A proline in a surface loop is the landmark of this site on the target, protein DRO65_03310, and several side chains of the starting 67-residue minibinder gathered around it. Binding effects and structures described here were predicted by a model, so none should be taken as an experimental result.

Target sequence: MSQKDRLSLEEGEFLIRLARKAIEKFVSTLSPPSVPEEYPKALSNKKGVFVTILTYPNEELRGCIGIVYPIKPLVKGVIEAACSAAQDPRFEPLTKEELKKVVLEVSVLSEPKEIEVEEPKDFVNKITIGKDGLLLVYGGYSSVFLPQVPVEQNWNVKEYLENLCLKAGLPFDAWLFYPIKLYKFQAQIFKEVKPEGKVVEVNLSERL

Starting binder: MTLREYAREQGLEDLPNIEFEMREDPDNAVLTALDKEGRYFNVRIKKAGFESDPRLQRFVALVKRFN

Co-folded model of the target and the binder:
């Protein structure tokens, strides 16, 4: 992600607060809020975005949904991602009471770029743990991991690729033997330290 | 009815804006969906008792909503 595309902490905090407001309205009314009348100009830029909902204090995954491609303004995308994450089908719909007991994380994505290699084994040389998120596409099979995932799981690059394949429903070694398309992207990550609390930017290199 | 027959009856294989796929083993299936905006959804469903699995019902509803 280029430096000119990076958001300030203030802009990231706005995204977090907006995501929380969107979830609050959505769990109460089943309708997302409209885009706010005023917001930082940078949020009009088209960006992929994911909203992650974590339990507190254990920080267990409670929902994580997003929009990978940079096709709508970030301010609109974060509202949609937040509401969708609150209804992540892997979990029961988030309740209003539960919302007071979770922390939110917003990941702002760079545009996914296809990784081009001469041979599949060379994918491992193009991927950096703690930097690169991945998107795999093969026919109707697909999977996405945000860059924080392999860090949290303590994966090396091969394990990252294997789990990406497994998540898509492919064999663990499909990245070697199938003509998959693999894309990488970076993320700027903002997170609440406590429910409704201070917002920080997450630095994945400090967690390696 | 099998889980694949159920998915077909729900129209999941015929969604114009969603790439849907199901990978099965004897006991489970992984259902994935990726739309043209890059929205990604997945669930892992036990084949036994799938008809009453609320995760499957939520997956189907959400995927149809974004198609």
């Amino acid at each position: 992600m280029s430096q000119k595309d990076r958001l300030s902490l203030e802009e990231g905090e706005f995204l977090i607060r907006l995501a929380r407001k969107a979830i609050e309205k959505f769990v109460s009314t089943l309708s997302p809020p409209s885009v706010p009348e005023e917001y930082p100009k940078a949020l009009s830029n088209k960006k992929g975005v994911f909203v992650t909902i974590l339990t507190y204090p254990n920080e267990e995954l409670r929902g994580c949904i997003g929009i990978v491609y940079p096709i709508k303004p970030l301010v609109k995308g974060v509202i949609e991602a937040a509401c969708s994450a609150a209804q992540d089908p892997r979990f029961e719909p988030l309740t209003k009471e539960e919302l007071k007991k979770v922390v939110l994380e917003v990941s702002v994505l760079s545009e996914p770029k296809e990784i081009e290699v001469e041979e599949p084994k060379d994918f491992v040389n193009k991927i950096t743990i703690g930097k690169d998120g991945l998107l795999l596409v093969y026919g109707g099979y697909s999977s996405v991991f945000l860059p924080q995932v392999p860090v949290e799981q303590n994966w090396n690059v091969k394990e990252y690729l294997e789990n990406l394949c497994l998540k898509a429903g492919l064999p663990f070694d499909a990245w070697l033997f199938y003509p998959i398309k693999l894309y990488k992207f970076q993320a700027q990550i903002f997170k609440e330290v406590k429910p409704e609390g201070k917002v920080v930017e997450v630095n994945l290199s400090e967690r390696l | 009815m099998t889980l694949r027959e159920y998915a077909r009856e729900q129209g999941l294989e015929d969604l114009p804006n969603i790439e849907f796929e199901m990978r099965e083993d004897p006991d489970n299936a992984v259902l994935t969906a990726l739309d043209k905006e890059g929205r990604y959804f997945n669930v892992r469903i036990k084949k036994a008792g799938f008809e009453s699995d609320p995760r499957l019902q939520r997956f189907v509803a959400l995927v149809k909503r974004f198609n």

That proline, target Pro89, met the binder's second helix and third strand. The binder's strands also lay against target Gly140 to Val144 and Lys167 to Gly169. Each design below was compared with the reference, meaning the best design up to that point.

Mutating binder Asp35 to Ser, in the second strand, gave a design that ranked higher and became the reference. Both side chains only grazed target Tyr69, so local contacts don't explain the gain. Elsewhere, binder Thr32 settled against target Ala168 and binder Phe66 against target Glu80, while binder Glu37 lost its salt bridge to target Lys72.

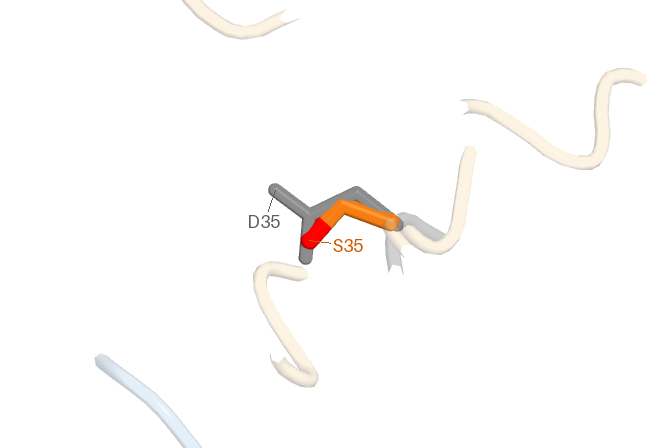
Binder Asp35 to Ser, with the old side chain gray and the new one orange; target residues, blue in close-ups, are too distant to be drawn here. The close-ups each come from a single predicted structure, whose polar contacts are dashed; some don't hold up in repeat predictions, and the text doesn't count them.

Binder Tyr40 to His, in the third strand, ranked far lower. The tyrosine had hydrogen-bonded to the backbone of target Ser142 and rested against Ser142, Ser143, Val144 and Lys167. The histidine design could not be placed reliably, which suggests that keeping an aromatic ring was not enough here.

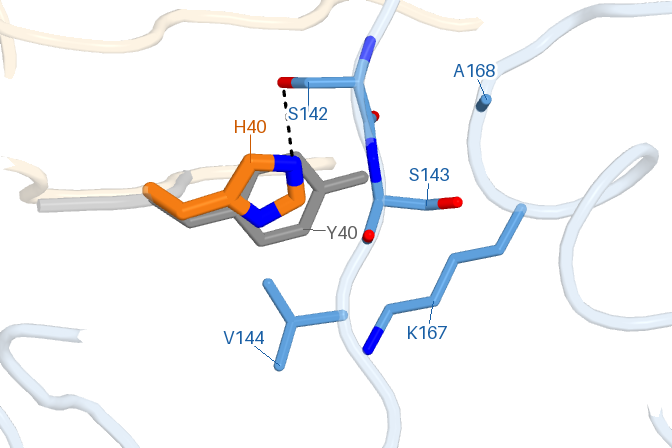
Binder Tyr40 to His, beside target Ser142, Ser143, Val144 and Lys167.

With binder Arg39 changed to Lys, the design ranked lower. This third-strand arginine had lain against target Glu80 and formed a salt bridge with it, close to the positive target Lys72. The variant's placement was uncertain, but arginine's broad guanidinium group may engage that glutamate better than lysine's amine.

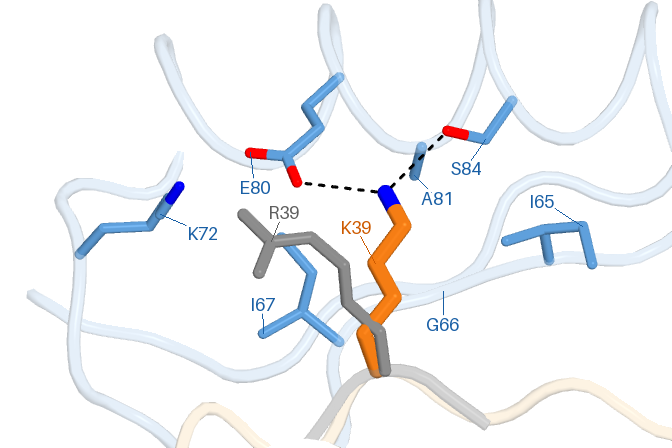
Binder Arg39 to Lys, with target Ile67, Lys72, Glu80 and Ser84.

Binder Val43 to Leu, further along the same strand, ranked far higher and was carried forward. Valine had touched target Pro89, whereas leucine lay against Arg90. The longer side chain plausibly reached the nonpolar stem of that arginine, which can serve as a packing surface despite its charged tip.

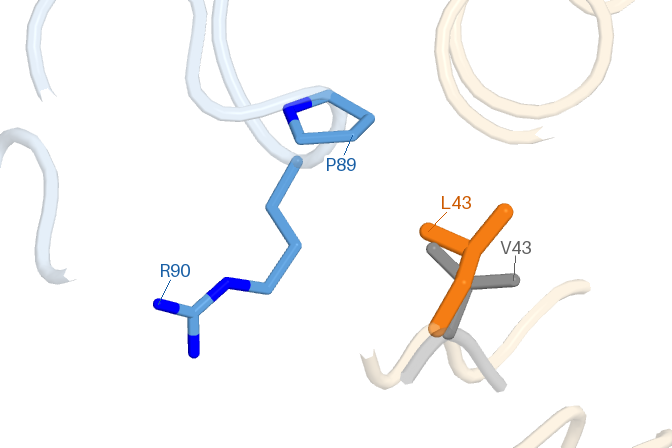
Binder Val43 to Leu, next to target Pro89 and Arg90.

Replacing binder Glu21 with Trp put the design far lower in the ranking. From the first strand, the glutamate had fitted against target Gly140 and Tyr141. No dependable model of the new complex emerged, though a bulky indole may be hard to accommodate against that stretch.

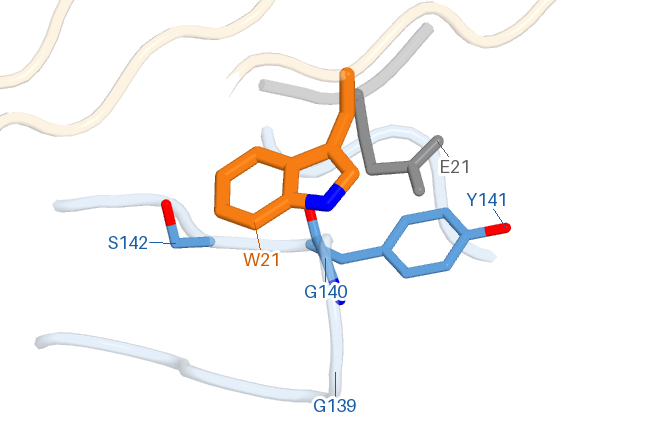
Binder Glu21 to Trp, alongside target Gly139 to Ser142.

Binder Arg23 to Lys, also in the first strand, ranked about level with the reference and was not kept. Lysine preserved the contact with target Gly169 but lacked arginine's hydrogen bond to its backbone. That bond apparently contributed little.

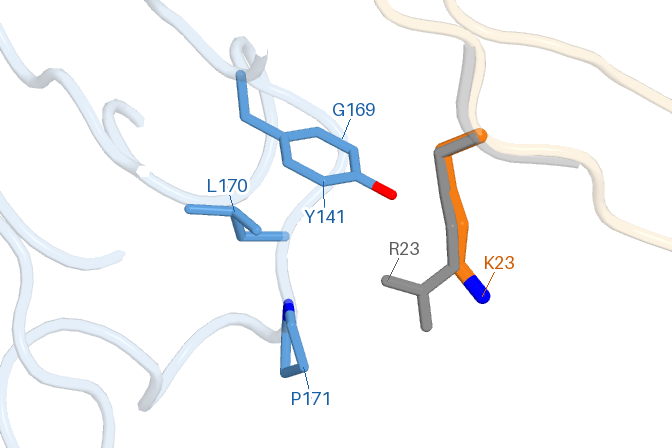
Binder Arg23 to Lys, near target Tyr141, Gly169 and Pro171.

The design with binder Arg58 mutated to Lys ranked far lower. From the second helix, arginine had hydrogen-bonded to the backbones of target Pro89 and Phe91, leaned on Pro89 and Pro93, and paired with Glu92. The lysine design had no trustworthy placement. A guanidinium can donate hydrogen bonds across a wide, flat edge, so charge alone probably could not replace it.

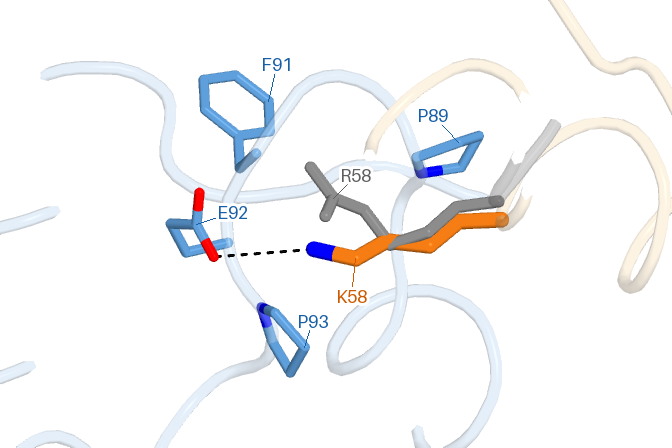
Binder Arg58 to Lys, with target Pro89, Phe91, Glu92 and Pro93.

Binder Leu34 to Val, in the second strand, ranked far lower. Leucine had rested on target Ser142, and with valine the binding arrangement was left unresolved. The shorter, beta-branched side chain may have been a poor match for the shape of that space.

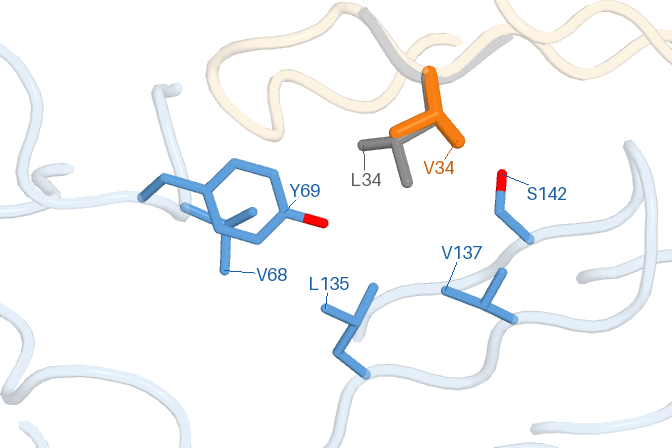
Binder Leu34 to Val, overlaid on the reference pose near target Tyr69, Leu135 and Ser142.

Changing binder Tyr40 to Arg gave a far lower ranking. Tyrosine's fit along target Ser142 to Val144 gave way to a complex that could not be modelled with confidence. One possible reason is that arginine brought a long, positive side chain near target Lys167.

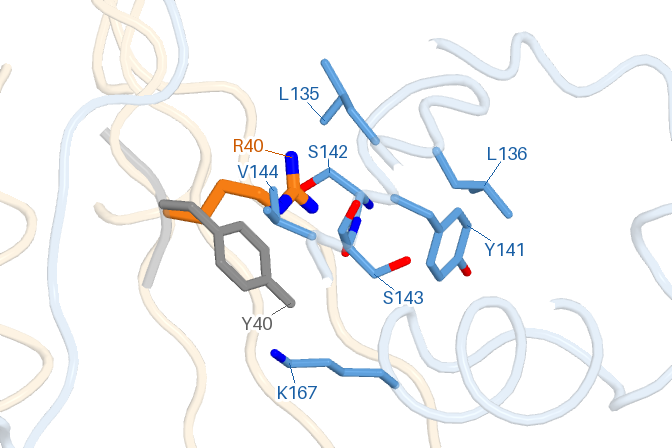
Binder Tyr40 to Arg, overlaid on the reference pose beside target Ser142 to Val144 and Lys167.

Binder Arg39 to Asn ranked far lower. The salt bridge to target Glu80 disappeared, and asparagine only brushed Gly66, Ile67 and Glu80. Together with the milder loss for lysine, this suggests that both positive charge and reach mattered.

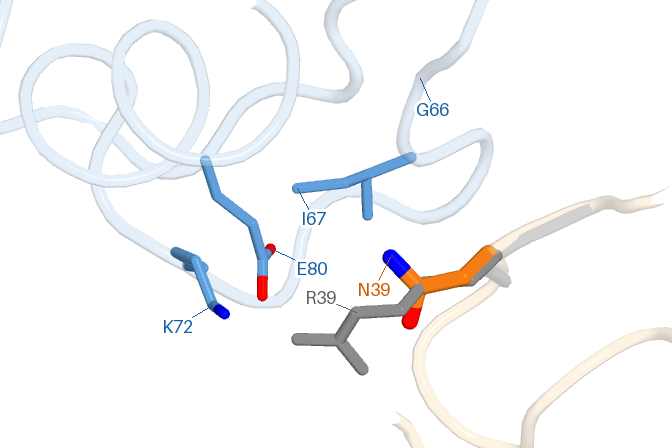
Binder Arg39 to Asn, among target Gly66, Ile67, Lys72 and Glu80.

When binder Glu21 became Asp, the design ranked far lower. Aspartate kept the charge and still met target Gly140 and Tyr141, so the contacts offer no clear explanation. Since tryptophan also fared badly, glutamate's particular length and flexibility may have suited the position.

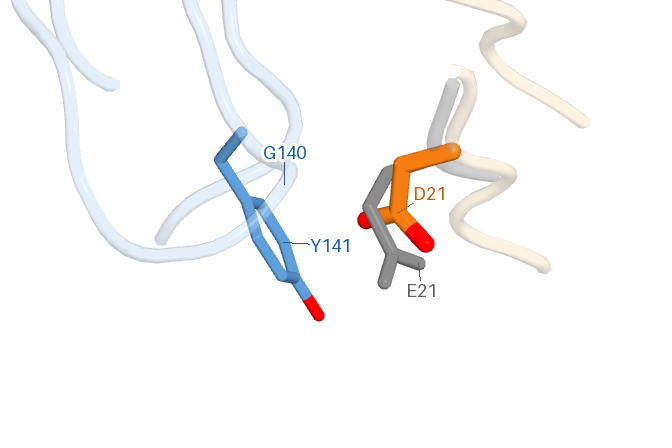
Binder Glu21 to Asp, against target Gly140 and Tyr141.

Binder Thr32 to Gln, in the second strand, came out far lower. Threonine had sat against target Ala168, and the glutamine design found no convincing orientation. A compact, strand-favoring residue may fit here more easily than a long amide.

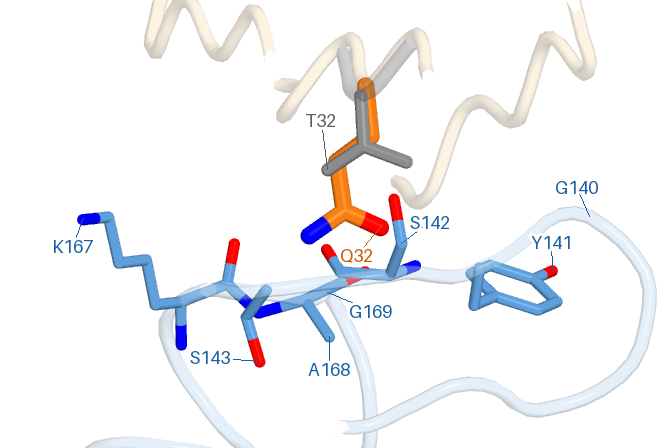
Binder Thr32 to Gln, overlaid on the reference pose with target Gly140, Ser142 and Ala168.

A design combining binder Leu34 to Phe and Phe59 to Ile ranked far lower. Phe34 kept the contact with target Ser142 and added Tyr69 and Leu135, while Ile59, in the second helix, still touched target Pro89. Binder Arg23 left target Gly169, losing its hydrogen bond, and moved onto target Tyr141, which binder Glu21 no longer contacted. Binder Phe41 and Phe66 picked up target Pro89 and Ile65, respectively. The larger ring may have shifted the binder, but the loss cannot be assigned to either mutation alone.

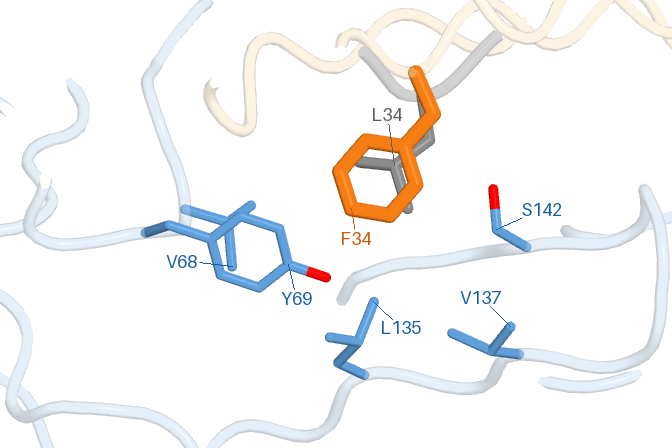
Binder Leu34 to Phe, surrounded by target Tyr69, Leu135, Val137 and Ser142.

Binder Gly38 to Ser, in the third strand, ranked far lower. Glycine had made a backbone-to-backbone hydrogen bond with target Val68. The serine complex was too uncertain to interpret, but even a small side chain could obstruct so close an approach or disfavor the required backbone shape.

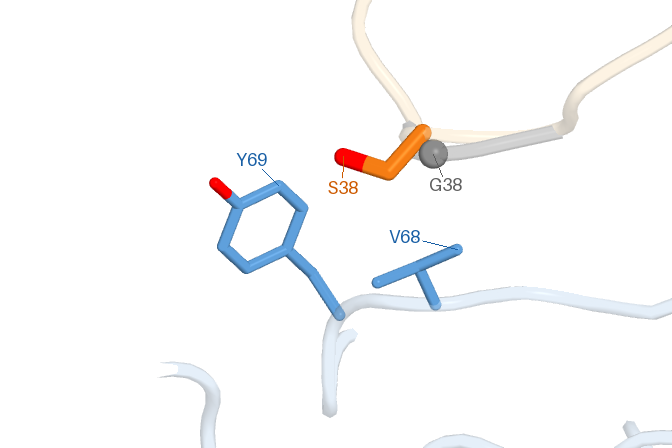
Binder Gly38 to Ser, by target Val68 and Tyr69.

Mutating binder Tyr40 to Pro left the design ranked far lower. No reliable arrangement replaced tyrosine's contacts with target Ser142 to Val144 and Lys167. Proline lacks a backbone NH and restricts the chain, so it probably distorted the binder's strand.

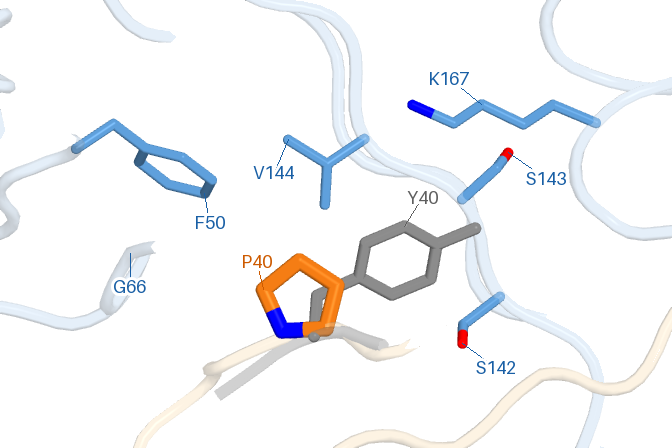
Binder Tyr40 to Pro, overlaid on the reference pose near target Ser142 to Val144 and Lys167.

Binder Tyr40 to Asp together with Phe41 to Leu ranked far higher and became the reference. Aspartate stayed against target Ser142, Ser143 and Val144 and hydrogen-bonded to Ser142, though it lacked tyrosine's packing with Lys167. Next door, Leu41 only skimmed target Ile65, on which phenylalanine had rested. Binder Arg23 gained contact with target Pro171, binder Thr32 bonded to the backbone of target Gly140, and binder Glu37 regained its salt bridge to target Lys72, while binder Phe66 left target Glu80. Smaller side chains may have let the binder seat better, and a negative charge may suit the neighborhood of target Lys167, but neither mutation was tested alone.

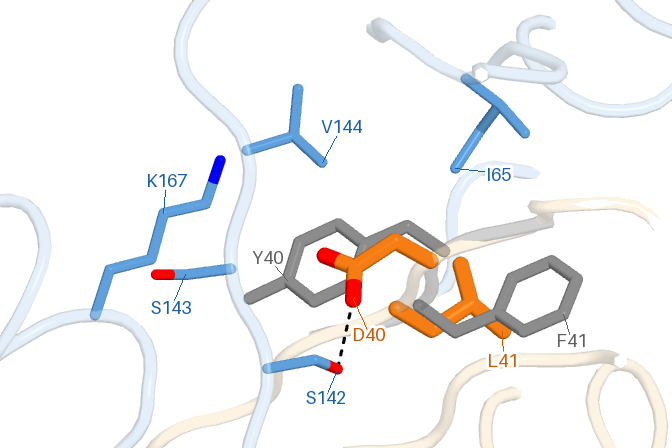
Binder Tyr40 to Asp and Phe41 to Leu, with target Ile65, Ser142 to Val144 and Lys167.

That design was the best overall. It carried Asp35 to Ser, Tyr40 to Asp, Phe41 to Leu and Val43 to Leu, ranked far higher than the start, and had a confidently predicted interface.

Final binder: MTLREYAREQGLEDLPNIEFEMREDPDNAVLTALSKEGRDLNLRIKKAGFESDPRLQRFVALVKRFN

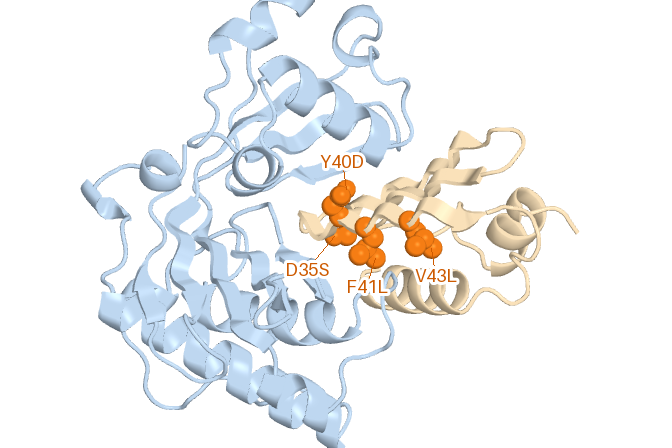
The whole final complex, with the target pale blue, the binder pale orange and side chains that differ from the start as orange spheres.

For this target, the predictions favored arginine at binder position 58, gripping the target loop from Pro89 to Pro93, and at position 39, pairing with target Glu80. Lysine was no substitute at either, although it was tolerated at position 23. Binder Phe59 and Leu62 gave target Pro89 a hydrophobic cover. Leucine was preferred to valine at position 43, even though its contact with target Arg90 did not persist in the final model.

Along the binder's strands, the predictions favored a close fit: Gly38 for the backbone bond to target Val68, Glu21 and Thr32 beside target Gly140, and Leu34 on target Ser142. Serine did better than aspartate at position 35, and Asp40 paired with Leu41 did better than the original aromatic pair. The changes to avoid were His, Arg or Pro at 40, Ser at 38, Gln at 32, Trp or Asp at 21, Asn at 39, Val at 34, and Phe34 combined with Ile59.